Side-chain choices in a minibinder for protein adenylyltransferase

The binder covers a largely helical surface of protein adenylyltransferase, where a phenylalanine and several aliphatic side chains form a hydrophobic strip bordered by acidic residues. All structures and binding outcomes described here are produced by computation, and none has been measured.

Target sequence: MDPSERNKTLVSFLIKHGAKKIGLFGSVARGEERPDSDIDVLVEFSGVKSLFEMVGIELELADILEKKIDLVTEGALSPYIKDNVMKDLVVIYDEKKRGDLF

Starting binder, 66 residues: SFYEELRAELLEKVNGYLPEGDVTRVVAFAEIVVRKAKAQGWPTDVVIMIEEILREVRELKALLNQ

The two are predicted to dock like this:
Amino acid sequence: MDPSERNKTLVSFLIKHGAKKIGLFGSVARGEERPDSDIDVLVEFSGVKSLFEMVGIELELADILEKKIDLVTEGALSPYIKDNVMKDLVVIYDEKKRGDLF
Amino acid sequence: SFYEELRAELLEKVNGYLPEGDVTRVVAFAEIVVRKAKAQGWPTDVVIMIEEILREVRELKALLNQ
């Protein structure tokens, strides 16, 4: 699956689970993706999700994409890496920017 | 209690999230839960409880494959 189709699938799936904002970080966001690379995803949901719900969503997404996924929220990021994650972040979906068009 | 609520949620996901009864997916789910709970700094006794449930699921998997 090419990166554009991968991103569309990822966004479509996460929106169904209530995602408001979705970004990529890590090697994929830096353009350093290899076939064995994990896809690091930062997500903001409209409601609170438990760790168990997050892992369930992550596992389903990994099956669909046939790739390892690391799905995290901003609140779950270590303070020591948060600035670096935000520097790398490539936002691929933001419901608020779509709302600006209407 | 917190432990009882957490254990019930874990068991609910184990039993309901993988409706086909695929024990391999249950093990994968629980392994990711343990990893993320440790990374997020959850209390050690909570992590141990989750690891004990995972061990029981793996034992069940071994028995069912015999």

On the binder's first helix, L6, E9 and L10 gather around target F52, while K13 lies against target E53. On its second helix, F29, I32 and V33 cover target V55, and R25, R35 and K36 pair with the acidic border. Binder W42 reaches target L51 from a loop. Each trial makes one or more replacements in the parent sequence, meaning the best binder up to that point.

Trial 1 makes the replacement L10->Y, at a first-helix leucine that rests against target F52. It seems that this change is highly favorable to predicted binding, and the variant becomes the parent sequence. The tyrosine meets the same target residue. Its broad ring may fit against the phenylalanine better than the branched leucine does.

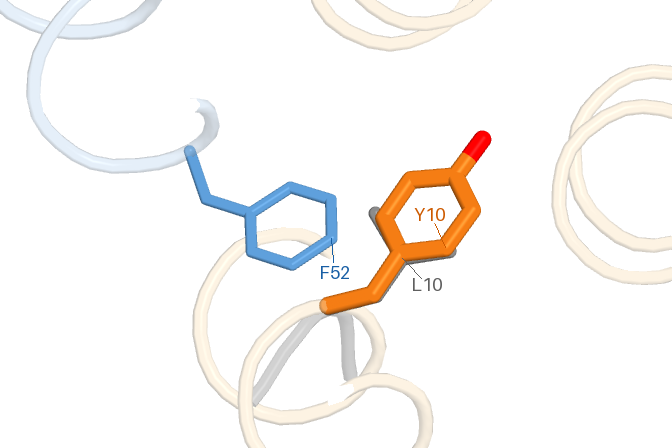
L10->Y beside target F52, with the old side chain in gray, the new one in orange and the target in blue. In every panel, a dashed line is a polar contact in that particular model; only those that persist from model to model count as bonds in the text.

Trial 2 applies Y10->M, exchanging the ring on target F52 for a flexible chain. Judged against the parent sequence, the variant's modelled hold on the target is much looser. Methionine still reaches target F52, but binder W42 no longer does. In this setting, tyrosine may better support the packing around the phenylalanine.

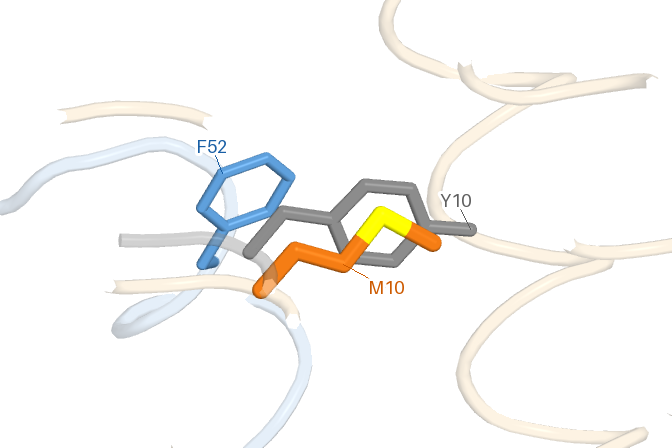
Y10->M beside target F52.

Trial 3 combines Y10->F with W42->M. The tyrosine touches target F52, and the loop tryptophan spans target L51 and F52. Predicted binding shows a large loss relative to the parent sequence. Binder F10 keeps its contact, whereas M42 only grazes target L51. The missing hydroxyl, the smaller loop side chain or both could be responsible.

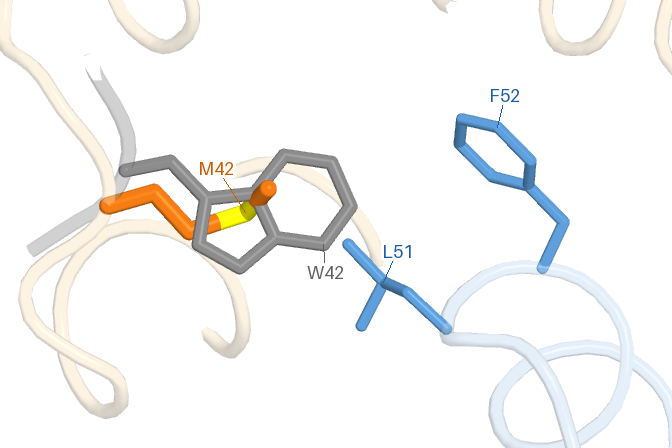
W42->M with target L51 and F52.

Trial 4 introduces L6->S at another first-helix leucine lying against target F52. Placed in the parent sequence, it appears strongly unfavorable to predicted binding. The variant cannot be positioned reliably on the target, so its contacts are unknown. Lost hydrophobic cover is a possible cause, at least alongside the neighbors this sequence provides.

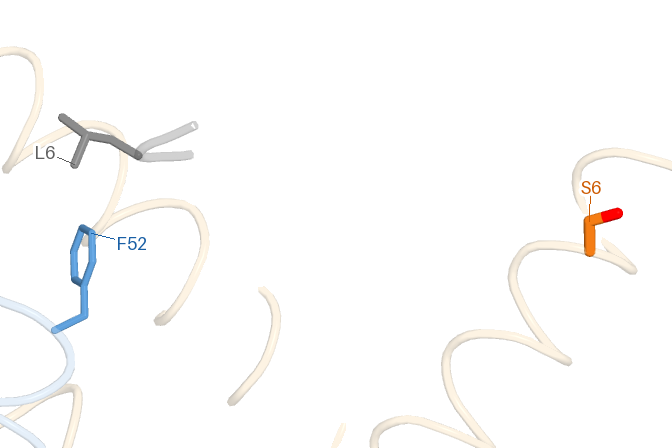
L6->S near target F52, with the variant laid onto the pose of the parent sequence.

Trial 5 pairs E9->D with Y10->W. Both original residues touch target F52, and the glutamate also hydrogen-bonds to target S50 while sitting near the like charge of target E53. The computed hold is far looser than that of the parent sequence. Both new residues meet target F52, but the hydrogen bond disappears and binder W42 leaves the phenylalanine. Aspartate may be too short or tryptophan too bulky, and the pairing cannot tell which.

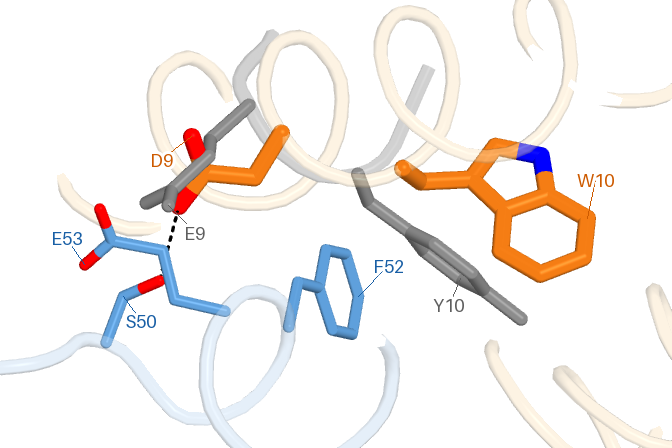
E9->D and Y10->W with target S50, F52 and E53.

Trial 6 tests Y10->V, putting a small branched residue where the tyrosine meets target F52. The result is a large loss in predicted binding, and the parent sequence keeps its tyrosine. Valine retains the contact with target F52, while binder W42 again loses it. Valine probably fills the space less well, and it is also a poor helix former.

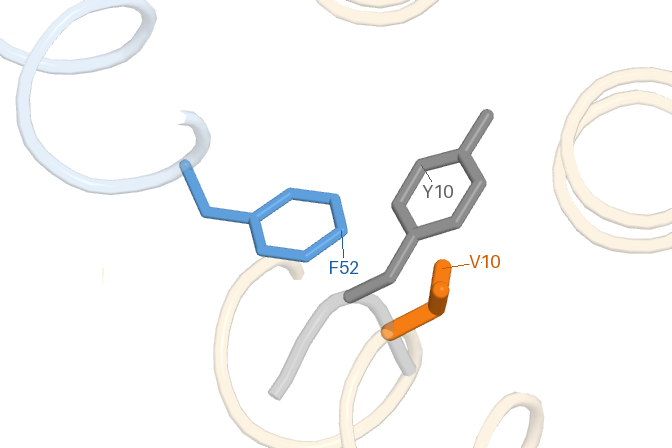
Y10->V beside target F52.

Trial 7 joins Y10->M, at the contact with target F52, to P19->G, at a first-helix proline with no lasting target contact. Together they seem favorable to predicted binding, and both enter the parent sequence. Binder M10 lies against target F52, G19 makes no stable contact, and F29 gives up target G56. Since methionine alone fares badly in trial 2, the glycine evidently makes the difference. The contacts do not explain how, though removing a rigid proline might let the helices settle differently.

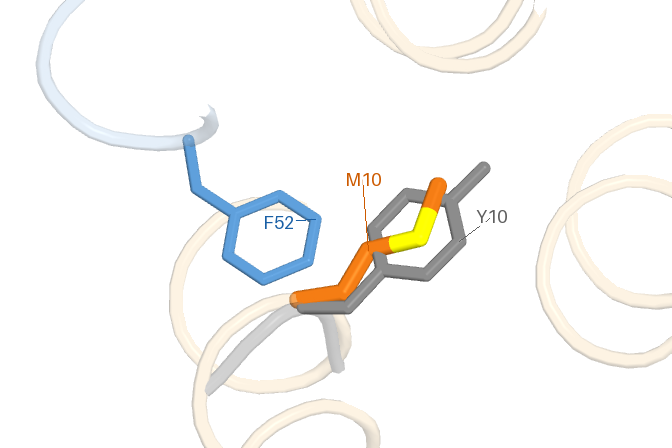
Y10->M next to target F52.

Trial 8 makes I32->E on the second helix, where isoleucine covers target V55 and L59. The predicted hold is neither appreciably firmer nor looser, so the parent sequence stands. The glutamate lies against target V55 and E58, close to the negative charges of target E58 and D70. Binder R35 gains a salt bridge to target D70, which may help offset the repulsion. Binder W42 also leaves target F52, so losing that contact does not always bring a penalty.

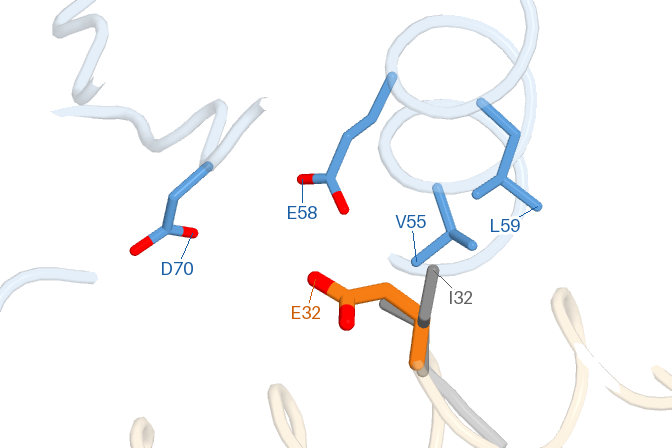
I32->E among target V55, E58, L59 and D70.

Trial 9 combines L6->S with K13->F on the first helix. The leucine touches target F52, and the lysine lies along target F52 and E53. Modelled binding shows a gain over the parent sequence, and both replacements are carried forward. Each new residue keeps its predecessor's partners, and binder R25 gains contact with target L59. A ring at position 13 plausibly covers target F52 well enough to make the leucine dispensable. However, the parent sequence has changed since trial 4, so neither replacement can take sole credit.

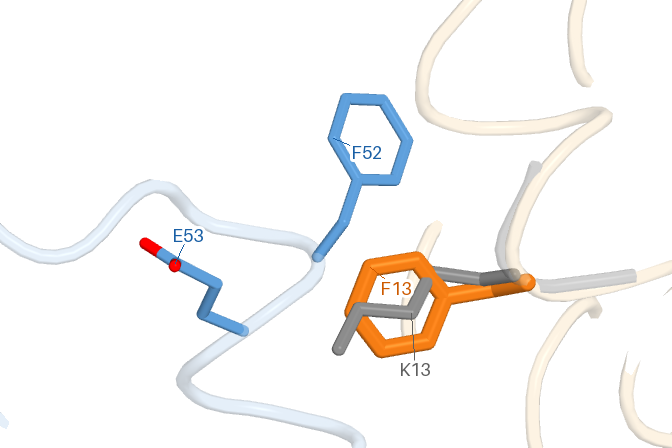
K13->F with target F52 and E53.

Trial 10 enlarges two second-helix residues through F29->Y and V33->F. Both contact target F52 and V55, and the phenylalanine also reaches target L59. The pair appears highly unfavorable to computed binding. Binder Y29 hydrogen-bonds to the backbone of target F52 and F33 extends to target L51, but binder S6 loses target F52 and E9 loses its bond to target S50. The extra bulk may push the first helix out of place despite the added contacts.

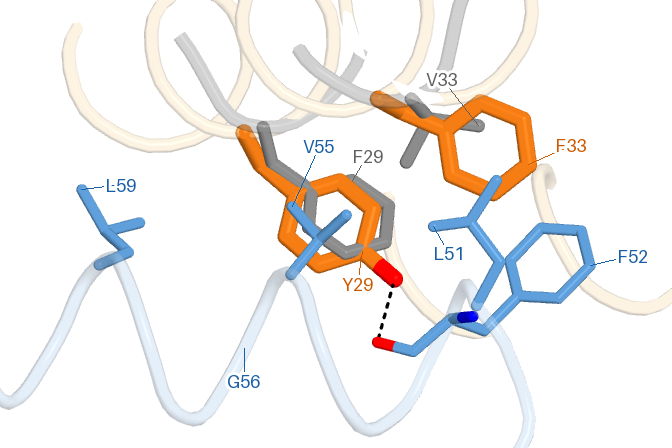
F29->Y and V33->F with target L51, F52, V55, G56 and L59.

Trial 11 brings together E9->W and A37->V. The glutamate engages target S50 and F52, while the second-helix alanine just brushes target L51. Judged against the parent sequence, the expected hold is much looser. Binder W9 touches target F52 without bonding to target S50, and V37 stays marginal. Binder F13 loses target E53, and W42 loses target F52. The large indole may disturb this cluster, although the valine could contribute.

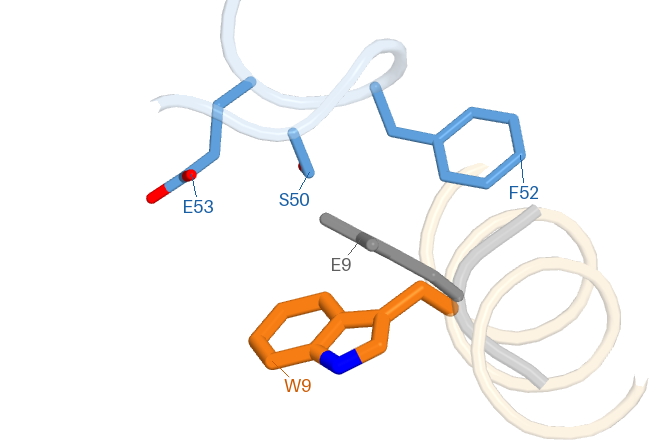
E9->W with target S50, F52 and E53.

Trial 12 makes F13->Y, at the ring against target F52 and E53, and R35->V, at a second-helix arginine that has no persistent target contact in the parent sequence. The result is approximate parity in predicted binding, and neither is kept. Tyrosine preserves the ring's contacts, and valine finds no regular partner. This suggests that there is room for a hydroxyl and little need for that arginine.

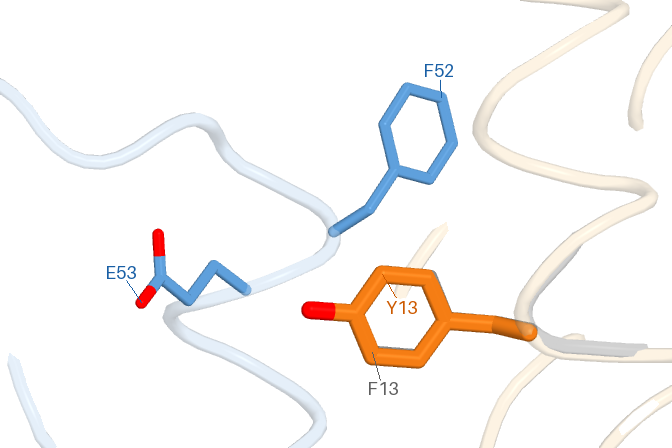
F13->Y with target F52 and E53.

Trial 13 applies S6->F and E9->R to residues that flank target F52, the glutamate also bonding to target S50. It seems that the pair is very unfavorable to modelled binding. No dependable bound arrangement emerges, so contacts offer no explanation. Arginine might look suited to the nearby target E53, but any such attraction does not carry this combination.

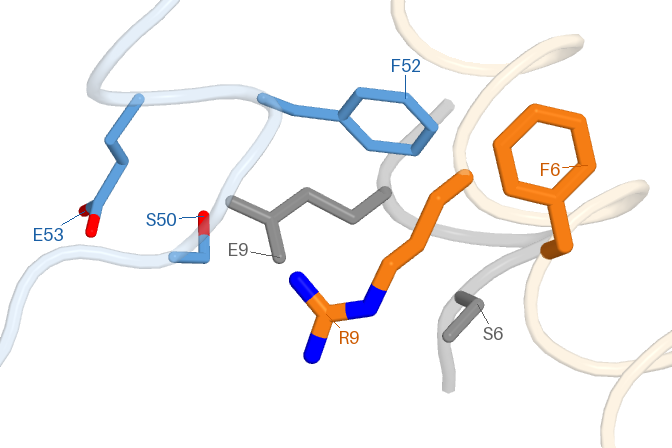
S6->F and E9->R with target S50, F52 and E53.

Trial 14 tests K36->F on the second helix. The lysine rests on target L51, forms salt bridges with target E58 and D70, and hydrogen-bonds to the backbone of target L71. The variant's predicted hold is far looser than that of the parent sequence. Phenylalanine lies against target L51 and V55 but makes none of the polar links. Hydrophobic contact apparently cannot substitute for an ammonium group at this acidic site.

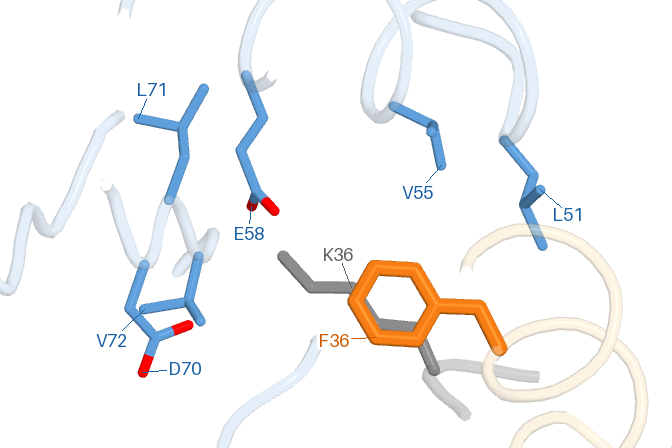
K36->F with target L51, V55, E58, D70, L71 and V72.

Trial 15 couples E9->W with F29->N, changing the partner of target S50 and the ring over target F52, V55 and L59. Computed binding suffers a large loss relative to the parent sequence. The variant's placement is too uncertain to assign contacts. A small polar amide is probably a poor match for the hydrophobic strip, but E9->W also features in the loss in trial 11 and may share the blame.

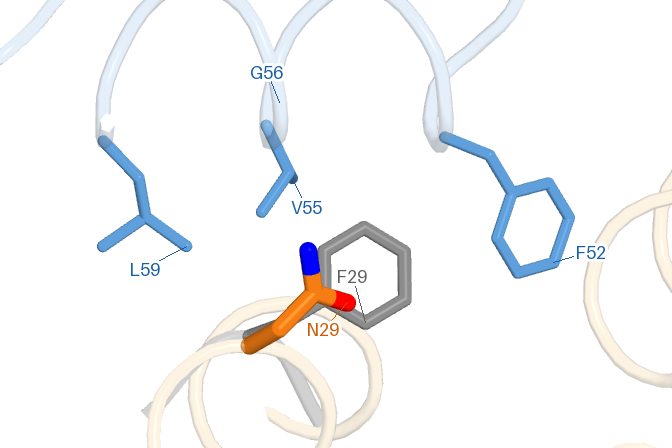
F29->N with target F52, V55, G56 and L59.

Trial 16 makes R25->H and K36->L. The arginine touches target L59 and forms a salt bridge with target D63, while the lysine engages target L51, E58, D70 and L71. In the parent sequence, these replacements appear strongly unfavorable to predicted binding. Histidine merely rests against target D63, and leucine keeps only target L51. The lost charge pairs are a likely cause, in keeping with trial 14, though the separate costs are unknown.

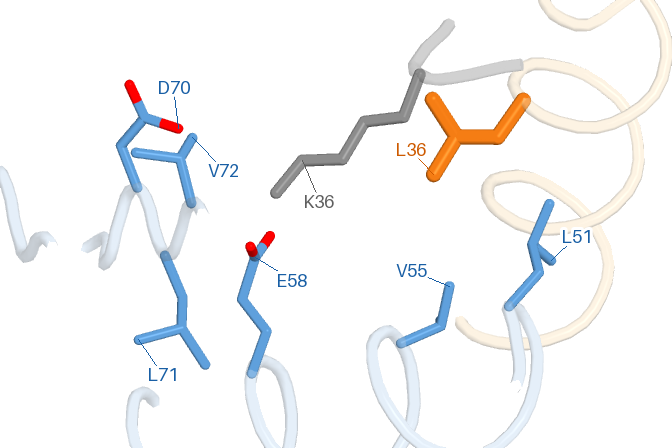
K36->L with target L51, V55, E58, D70, L71 and V72.

Trial 17 introduces R25->K, changing the basic residue beside target L59 and D63. The modelled hold is about as firm as that of the parent sequence, which retains arginine. Lysine keeps the salt bridge to target D63 and drops the contact with target L59, suggesting that charge matters more here than packing.

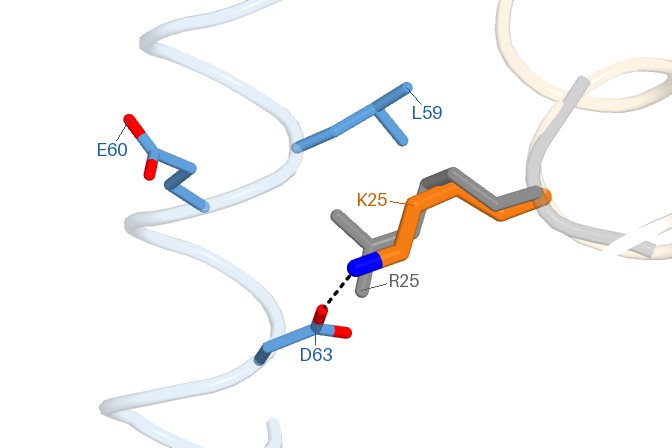
R25->K with target L59, E60 and D63.

Trial 18 combines F13->L, at the ring on target F52 and E53, with R25->L, at the arginine on target L59 and D63. The outcome is a large loss in predicted binding against the parent sequence. The complex is not modelled with enough certainty to read its contacts. Leucine supplies neither an aromatic face nor a positive charge, and either absence could matter.

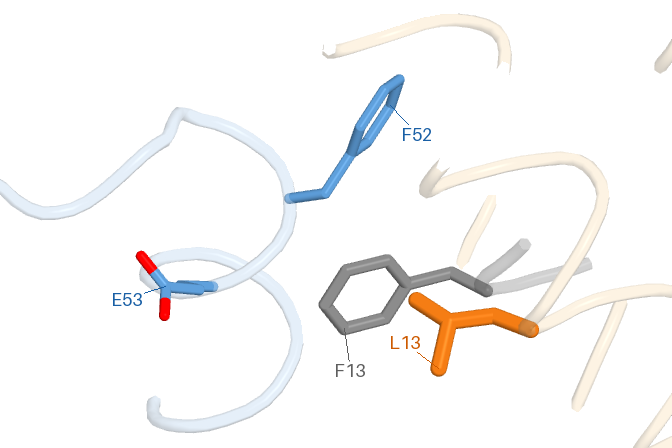
F13->L with target F52 and E53.

Trial 19 makes A28->V and R35->N on the second helix, where the alanine only skims target L59 and the arginine has no consistent partner. The pair seems inconsequential for predicted binding and is not adopted. Valine still only skims target L59, and asparagine forms no lasting contact, so both positions probably lie at the margin of the interface.

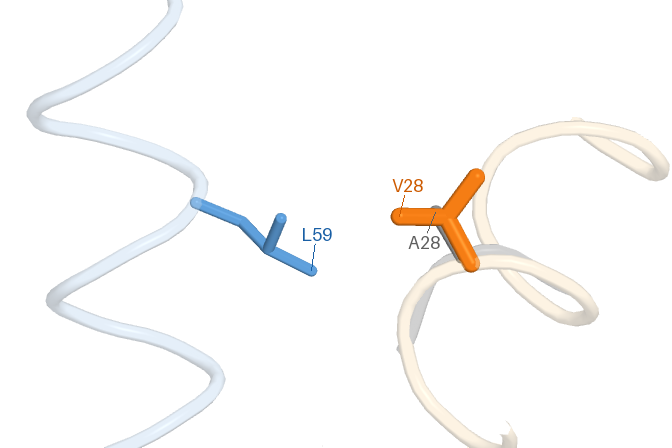
A28->V beside target L59.

The best design overall is the variant from trial 9, which differs from the start by L6->S, L10->M, K13->F and P19->G. Its predicted binding is far better than that of the starting binder, and its interface is modelled with confidence.

Final binder sequence: SFYEESRAEMLEFVNGYLGEGDVTRVVAFAEIVVRKAKAQGWPTDVVIMIEEILREVRELKALLNQ

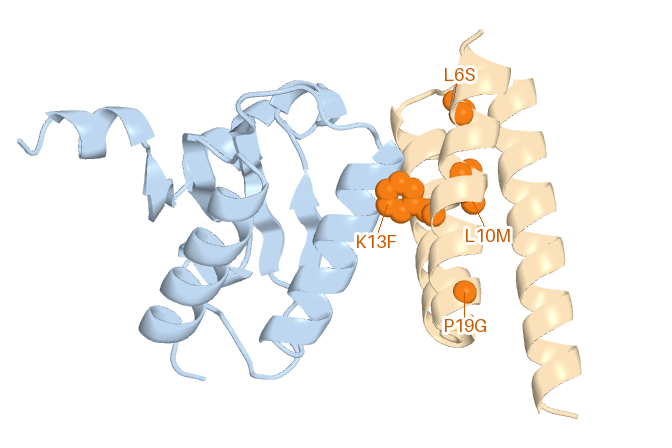
The whole final complex, with the target in pale blue, the binder in pale orange and the side chains that differ from the start as orange spheres.

The predictions favor a binder that fits closely around target F52 and covers the adjoining target L51, V55 and L59. Binder M10, F13, F29, V33 and W42 supply much of that hydrophobic surface. An aromatic ring suits position 13, with tyrosine apparently as acceptable as phenylalanine. Other choices depend on context: tyrosine is the best residue tried at position 10 while proline occupies 19, yet methionine serves alongside G19, and serine at 6 is favored only in the company of M10, F13 and G19.

At the polar border, the predictions favor binder K36 for target E58, D70 and the L71 backbone, and either arginine or lysine at binder position 25 for target D63. They also support keeping binder E9 for its hydrogen bond to target S50, although every replacement of it comes with a second change. Binder positions 28, 32 and 35 tolerate the replacements tried. The computed results argue against a hydrophobic residue at 36 and, with less certainty because the changes are paired, against removing the charge at 25, enlarging 29 and 33 together, placing a small polar residue at 29 or shrinking W42.